Target, a GYD domain superfamily protein from an unclassified Chloroflexota bacterium: MAIYILLGTLTDEGAENLRVNPDWIGELNRDLEVMGVKMLSQYAVLGPYDIVSLIEAPDNKSVIRVSTELTLRGSLKITTLPAMPIEEYLATLR

Starting design, a nanobody, with residues counted sequentially along the chain: EVQLVESGGGLVQAGGSLRLSCAASGFTVSRYSLYWYRQAPGKEREWVAAILSDGYINYADSVKGRFTISRDNSKNTVYLQMNSLKPEDTAVYYCNVKGPFGGGSSLNYWGQGTQVTVSS

Every structure and every effect on binding described here was computed by a prediction model; none was measured.

### Mutant 1: Y56H and N108F

The starting design served as the first template. In it, the binder's Y56, in CDR2, packed against the target's M35 and R65, while N108, in CDR3, only brushed the target's E27. This mutant changed both, to histidine and phenylalanine.

With Y56H and N108F, the predicted affinity of the binder for the target fell sharply, so the template was kept. The model found no placement it could trust, so the new contacts can't be read. Nor can the loss be assigned to either mutation.

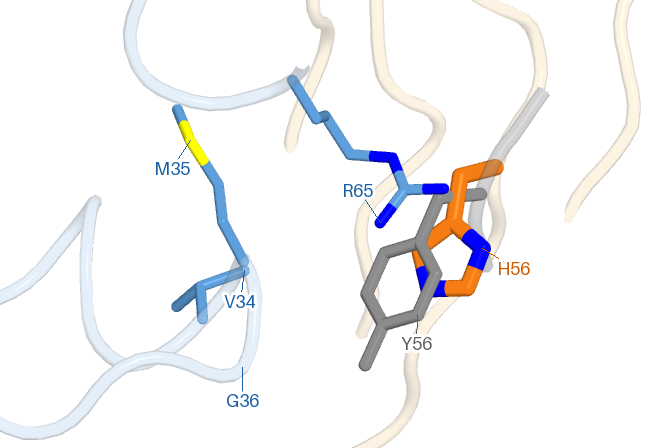
Close-up of Y56H, with the old side chain in gray, the new one in orange and the target's V34, M35, G36 and R65 in blue. Each close-up shows one of several predicted models, with close polar atoms joined by dashes; some don't hold up in repeat predictions, and the text doesn't count them.

### Mutant 2: N58M

The binder's N58, also in CDR2, used its side chain to hydrogen-bond to the backbone of the target's V34, near the end of a helix. The mutation put methionine there.

Now, when it comes to N58M, predicted binding got far worse, and the template did not change. No reliable pose came out. A likely reason is the lost hydrogen bond: methionine's side chain is longer and largely nonpolar, a poor substitute for asparagine's amide.

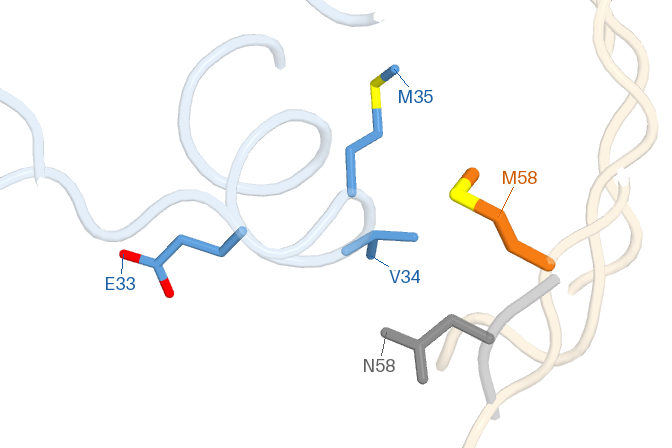
Close-up of N58M beside the target's E33, V34 and M35.

### Mutant 3: P100F

P100 sits in the binder's CDR3, where it made only light contact with the target's L72. The mutation replaced it with a large aromatic residue.

Here's what P100F did to this binder: it left predicted affinity about unchanged, and the template stayed in place. F100 packed against the target's L72 and R73, and its backbone hydrogen-bonded to the backbone of L72. The contacts don't explain why these additions brought no predicted gain.

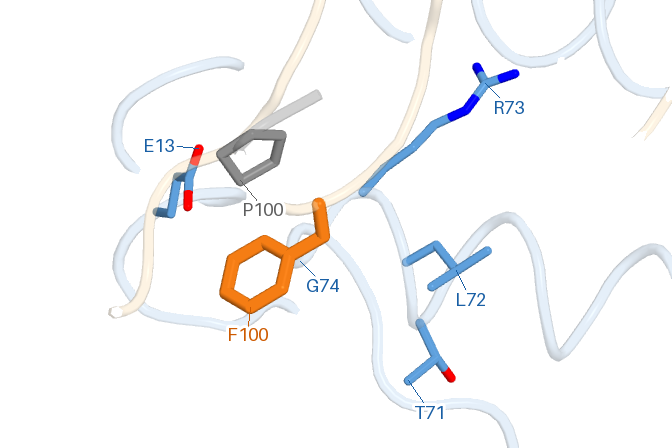
Close-up of P100F, with the old binder laid onto the new pose, near the target's E13, T71, L72, R73 and G74.

### Mutant 4: N58H

This mutant returned to the binder's N58 and its side-chain hydrogen bond to the backbone of the target's V34. Histidine is polar too, but it is bulkier and carries a ring.

N58H was predicted to be strongly unfavorable for binding, and it was not carried forward. Again the model gave no dependable pose. Histidine can form hydrogen bonds, so polarity alone was apparently not enough here; its different size and shape may have cost the bond to V34.

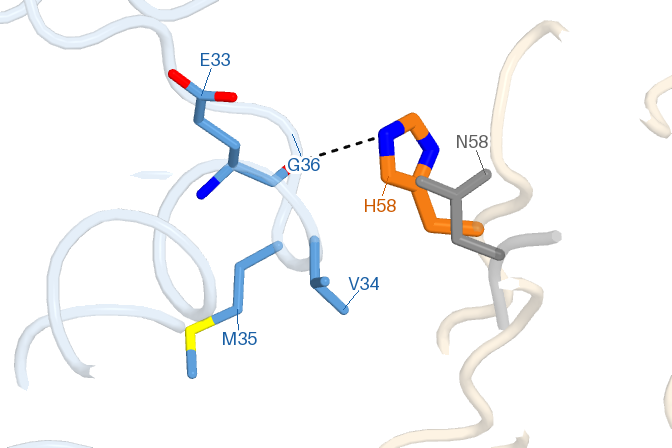
Close-up of N58H beside the target's E33, V34, M35 and G36.

### Mutant 5: N58V

The same asparagine was now swapped for valine, a compact side chain with no polar group to replace the hydrogen bond to the target's V34.

With N58V, the predicted affinity of the binder for the target fell, a plain loss though not a drastic one. The template remained. The pose was too uncertain to show new contacts, but valine's side chain cannot hydrogen-bond, which probably contributed.

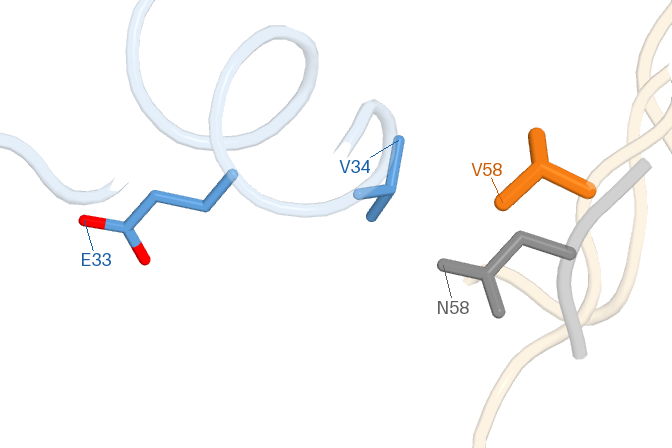
Close-up of N58V beside the target's E33 and V34.

### Mutant 6: R31E

The binder's R31, in CDR1, had no lasting contact with the target. The mutation reversed its charge, from positive to negative.

Now, when it comes to R31E, predicted binding stayed about where it was, and the template was retained. E31 made no lasting contact either. A side chain this detached from the target probably has little influence, even when its charge flips.

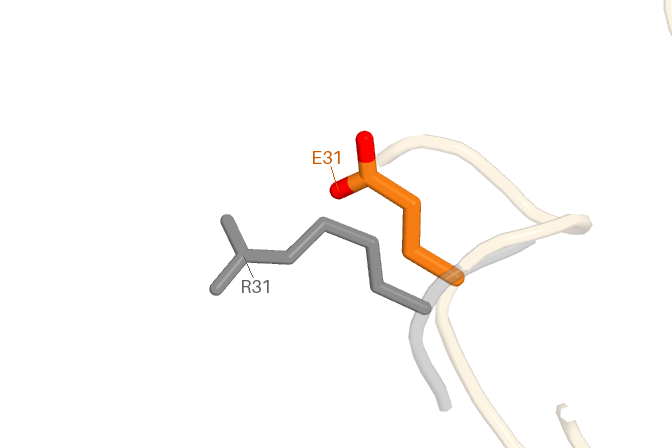
Close-up of R31E, where no target residue is close enough to be drawn.

### Mutant 7: L52M and D54Y

Both mutations fell in the binder's CDR2. L52 packed against the target's M35 and R65. D54 packed against R65 as well and formed a salt bridge with it. Methionine replaced the first, tyrosine the second.

Here's what L52M and D54Y did to this binder: together they lowered predicted affinity by a large margin. The template was unchanged. No trustworthy pose emerged. Tyrosine has no negative charge to pair with R65, which may be part of the reason, but the two mutations were not separated.

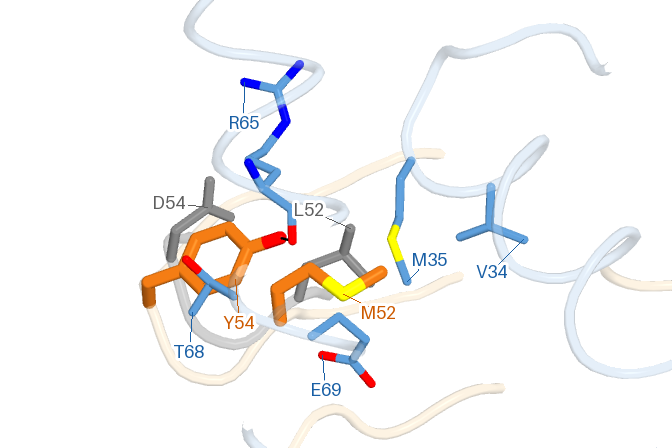
Close-up of L52M and D54Y beside the target's V34, M35, R65, T68 and E69.

### Mutant 8: D54S

Here the binder's D54 was changed alone, to serine, a small polar residue without charge. At stake were its packing against the target's R65 and the salt bridge between them.

D54S was predicted to be unfavorable for binding, so D54 stayed in the template. S54 only grazed the target's R65, E69 and L72. Elsewhere, the binder's S106 now packed against the target's N17. Losing the negative charge opposite R65 is the likeliest cause of the decline.

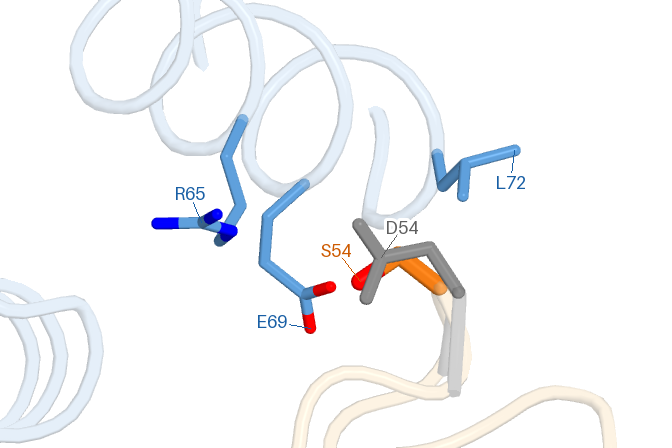
Close-up of D54S, with the old binder laid onto the new pose, near the target's R65, E69 and L72.

### Mutant 9: P100L and S105R

Two CDR3 residues changed together. The binder's P100 lightly touched the target's L72, and S105 lightly touched N17. They became leucine and arginine.

With P100L and S105R, the predicted affinity of the binder for the target stayed about where it was, and neither mutation was kept. L100 had no lasting contact. R105 came only lightly near the target's E13 and R73, while the backbone of the binder's S106 gained a hydrogen bond to E13. R105 sat near both a negative and a positive residue, so its charge may have brought little net benefit.

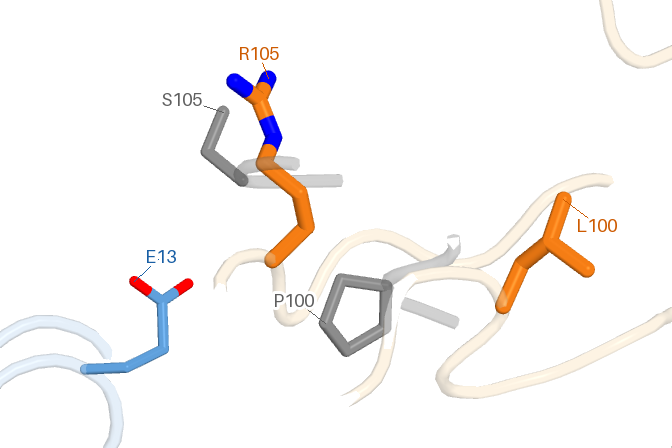
Close-up of P100L and S105R, with the old binder laid onto the new pose, near the target's E13.

### Mutant 10: P100T and L107M

The binder's P100, with its slight contact to the target's L72, became threonine. L107, also in CDR3 and without lasting contact, became methionine.

Now, when it comes to P100T and L107M, predicted binding stayed about the same, and the template carried on unaltered. T100's side chain hydrogen-bonded to the backbone of the target's L72 and R73, while M107 still had no lasting contact. Why the new hydrogen bonds brought no predicted gain isn't clear from the contacts.

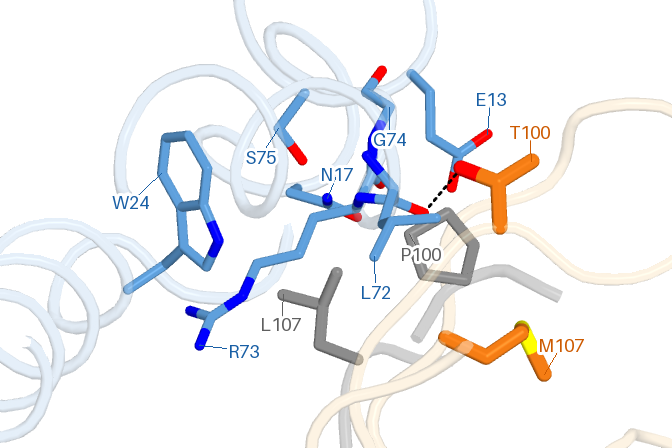
Close-up of P100T and L107M near the target's E13, N17, W24, L72, R73, G74 and S75.

### Mutant 11: Y56F and S105R

The binder's Y56, packed against the target's M35 and R65, lost its hydroxyl group but kept its ring. S105, which barely met the target's N17, became arginine.

Here's what Y56F and S105R did to this binder: they kept predicted affinity about unchanged, and the template stood. F56 packed against the target's M35, G36 and R65, and R105's backbone hydrogen-bonded to E13. The preserved aromatic packing suggests that the hydroxyl matters little, though the paired mutation leaves some doubt.

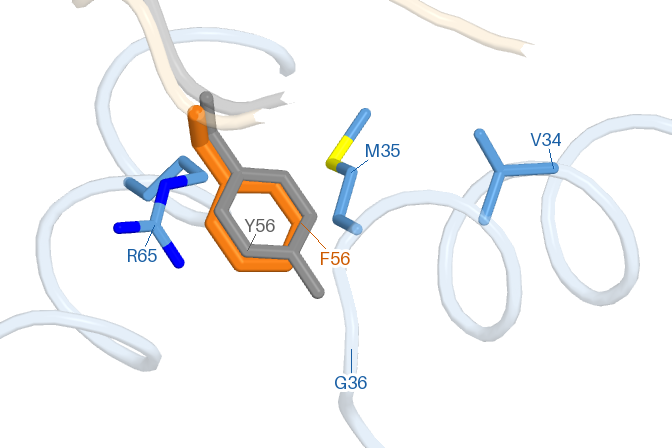
Close-up of Y56F beside the target's V34, M35, G36 and R65.

### Mutant 12: S53V and G99A

The binder's S53, in CDR2, lightly touched the target's E69. G99, in CDR3, had no lasting contact. Valine and alanine each added a little nonpolar bulk.

S53V and G99A were predicted to be favorable for binding, and both entered the template. V53 lightly touched the target's T68 and L72, A99 lightly touched L72, and the binder's Y35 gained a hydrogen bond to E69. Extra nonpolar surface near L72 may have helped, but the two contributions cannot be told apart.

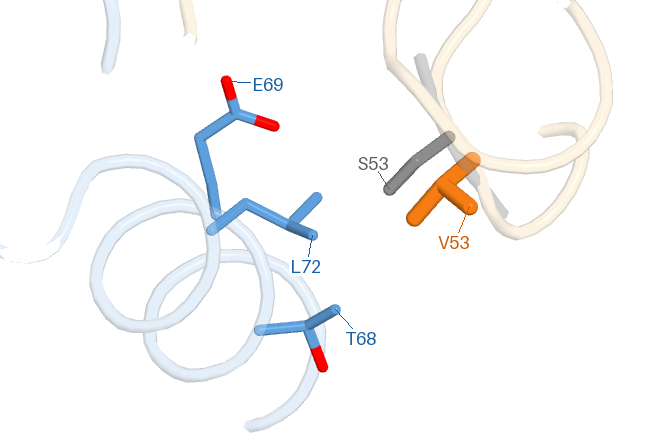
Close-up of S53V beside the target's T68, E69 and L72.

### Mutant 13: V53T and A99G

This mutant changed the same two positions of the new template. V53, near the target's T68 and L72, became the more polar threonine, and A99, near L72, went back to glycine.

With V53T and A99G, the predicted affinity of the binder for the target fell, so V53 and A99 were kept. T53 lightly touched E69, and G99 lightly touched L72 and R73. The binder's P100 now packed against L72, but Y35 lost its hydrogen bond to E69. Reduced nonpolar bulk may explain the decline, with the share of each mutation unknown.

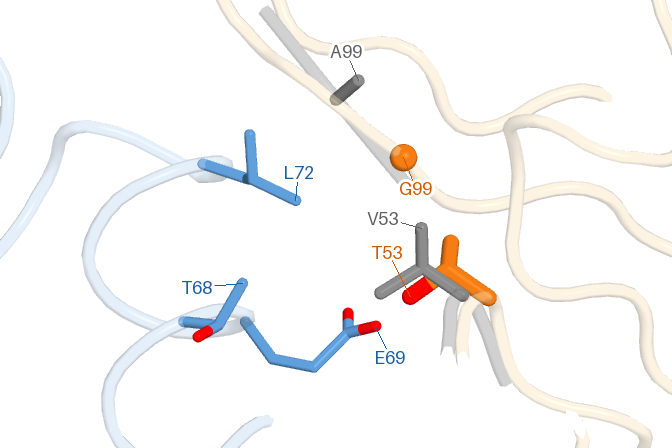
Close-up of V53T and A99G beside the target's T68, E69 and L72.

### Mutant 14: Y35R

The binder's Y35, in CDR1, packed against the target's V34 and hydrogen-bonded to E69 and R73. Arginine brought a long, positively charged side chain.

Now, when it comes to Y35R, predicted binding got far worse, and the template kept its tyrosine. R35 formed a salt bridge with the target's D31 and still packed against V34, but the whole pose shifted. The binder's Y56 gained packing against G36, and N58's side chain a hydrogen bond to the backbone of E33. In exchange, S33 lost its hydrogen bond to E69, and L52 and D54 lost their packing against R65. Placing a positive charge near the target's R73 probably disturbed the fit.

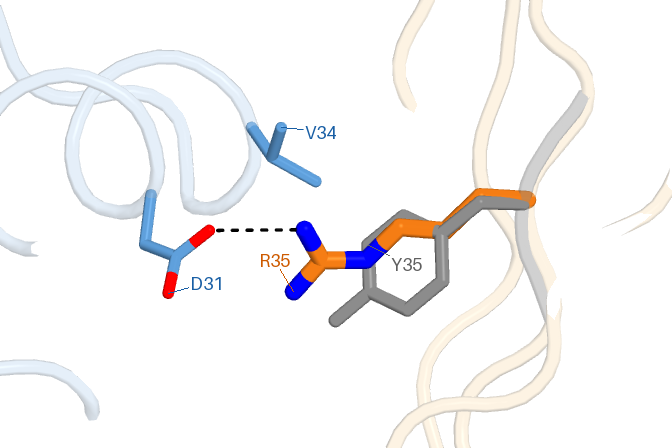
Close-up of Y35R, with the old binder laid onto the new pose, near the target's D31 and V34.

### Mutant 15: L52F

The binder's L52 packed against the target's M35 and R65. The mutation exchanged it for a larger, aromatic residue.

Here's what L52F did to this binder: it raised predicted affinity, and F52 joined the template. F52 packed against the target's V34 as well as M35 and R65. Its larger nonpolar surface likely accounts for the gain.

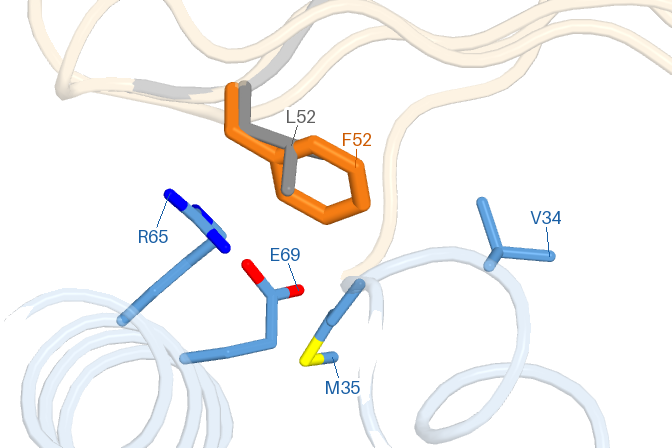
Close-up of L52F beside the target's V34, M35, R65 and E69.

### Mutant 16: N108D

In this template, the binder's N108 hydrogen-bonded to the target's E27. Aspartate is similar in size but negatively charged.

N108D was predicted to be unfavorable for binding, and N108 was retained. D108 had no lasting contact, and the binder's K98 lost its salt bridge with the target's D31. Repulsion between D108 and the like-charged E27 is a plausible cause.

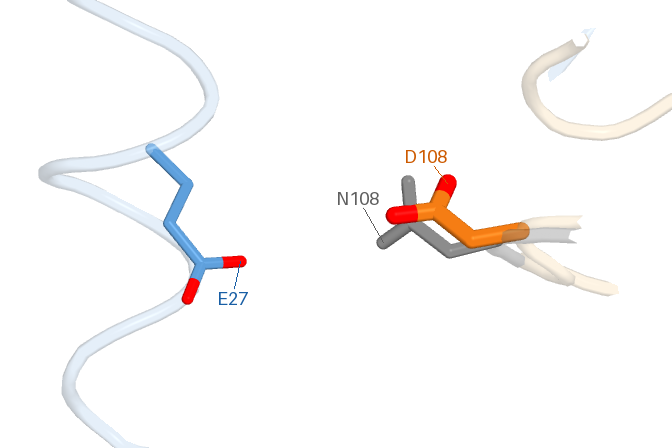
Close-up of N108D near the target's E27.

### Mutant 17: Y56Q

The binder's Y56 packed against the target's M35, G36 and R65. Glutamine replaced its ring with a flexible, polar chain.

With Y56Q, the predicted affinity of the binder for the target fell, and the template held on to Y56. Q56 packed against R65 alone. Losing the broad aromatic surface over M35 and G36 probably explains the decline.

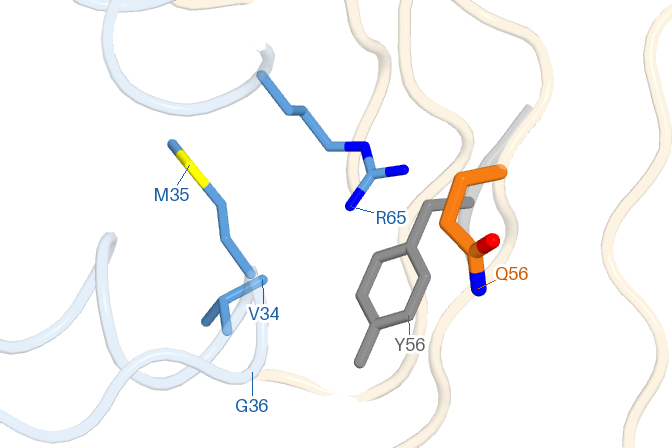
Close-up of Y56Q beside the target's V34, M35, G36 and R65.

### Mutant 18: P100R

The binder's P100 now packed against the target's R73. Arginine added length and a positive charge.

Now, when it comes to P100R, predicted binding got better, and R100 entered the template. R100 packed against the target's E13, its backbone hydrogen-bonded to the backbone of L72, and its side chain hydrogen-bonded to the backbone of R73. The binder's V53 now packed against T68, and A99 against L72. The attraction between R100 and the negative E13 may be what phenylalanine, leucine and threonine lacked at this position.

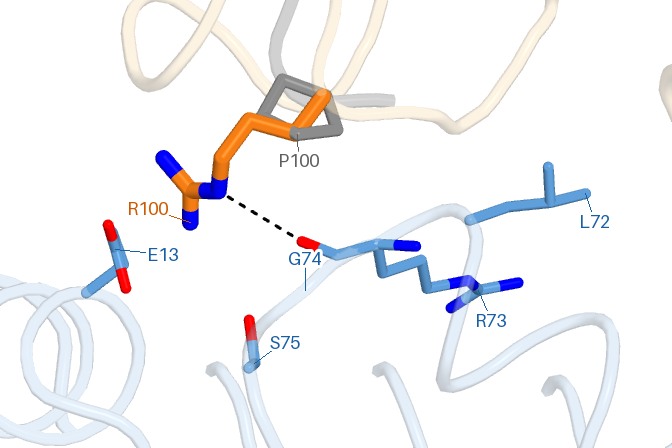
Close-up of P100R near the target's E13, L72, R73, G74 and S75.

### The best design

The best design overall was the final template, carrying L52F, S53V, G99A and P100R. It was predicted to bind far better than the starting design.

Final design: EVQLVESGGGLVQAGGSLRLSCAASGFTVSRYSLYWYRQAPGKEREWVAAIFVDGYINYADSVKGRFTISRDNSKNTVYLQMNSLKPEDTAVYYCNVKARFGGGSSLNYWGQGTQVTVSS

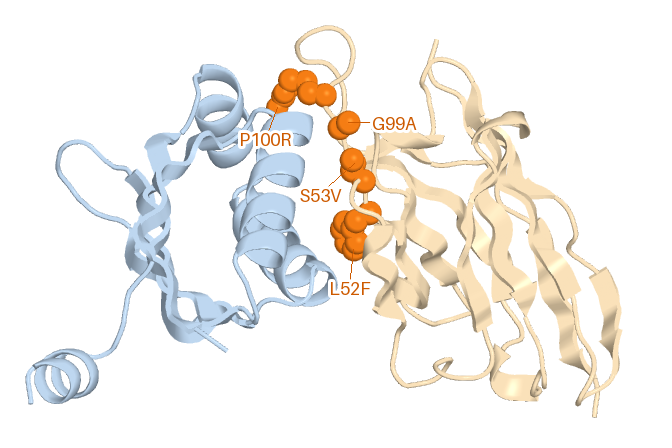
The whole final complex, with the target in pale blue, the binder in pale orange and the side chains that differ from the start as orange spheres.

### What this target wants from a binder

The predictions favor a broad nonpolar surface over the target's V34 and M35. At position 52 of the binder, phenylalanine is favored over leucine. Position 56 seems to want an aromatic ring: glutamine cost affinity, while phenylalanine looked equivalent to tyrosine, although it was tried only alongside S105R.

Around that surface, polar groups need to be exact. Aspartate at 54 pairs with the target's R65, and asparagine at 58 reaches the backbone of V34; no replacement tried at either position held up. Tyrosine is favored over arginine at 35. K98, never changed here, pairs with the target's D31.

Along the target's L72, valine at 53 and alanine at 99 are favored as a pair. At 100, arginine, which reaches E13, is the one replacement predicted to help.

What to avoid is a positive charge at 35, a negative one at 108 near the target's E27, and the loss of the negative charge at 54. Position 31 appears tolerant, so changes there promise little.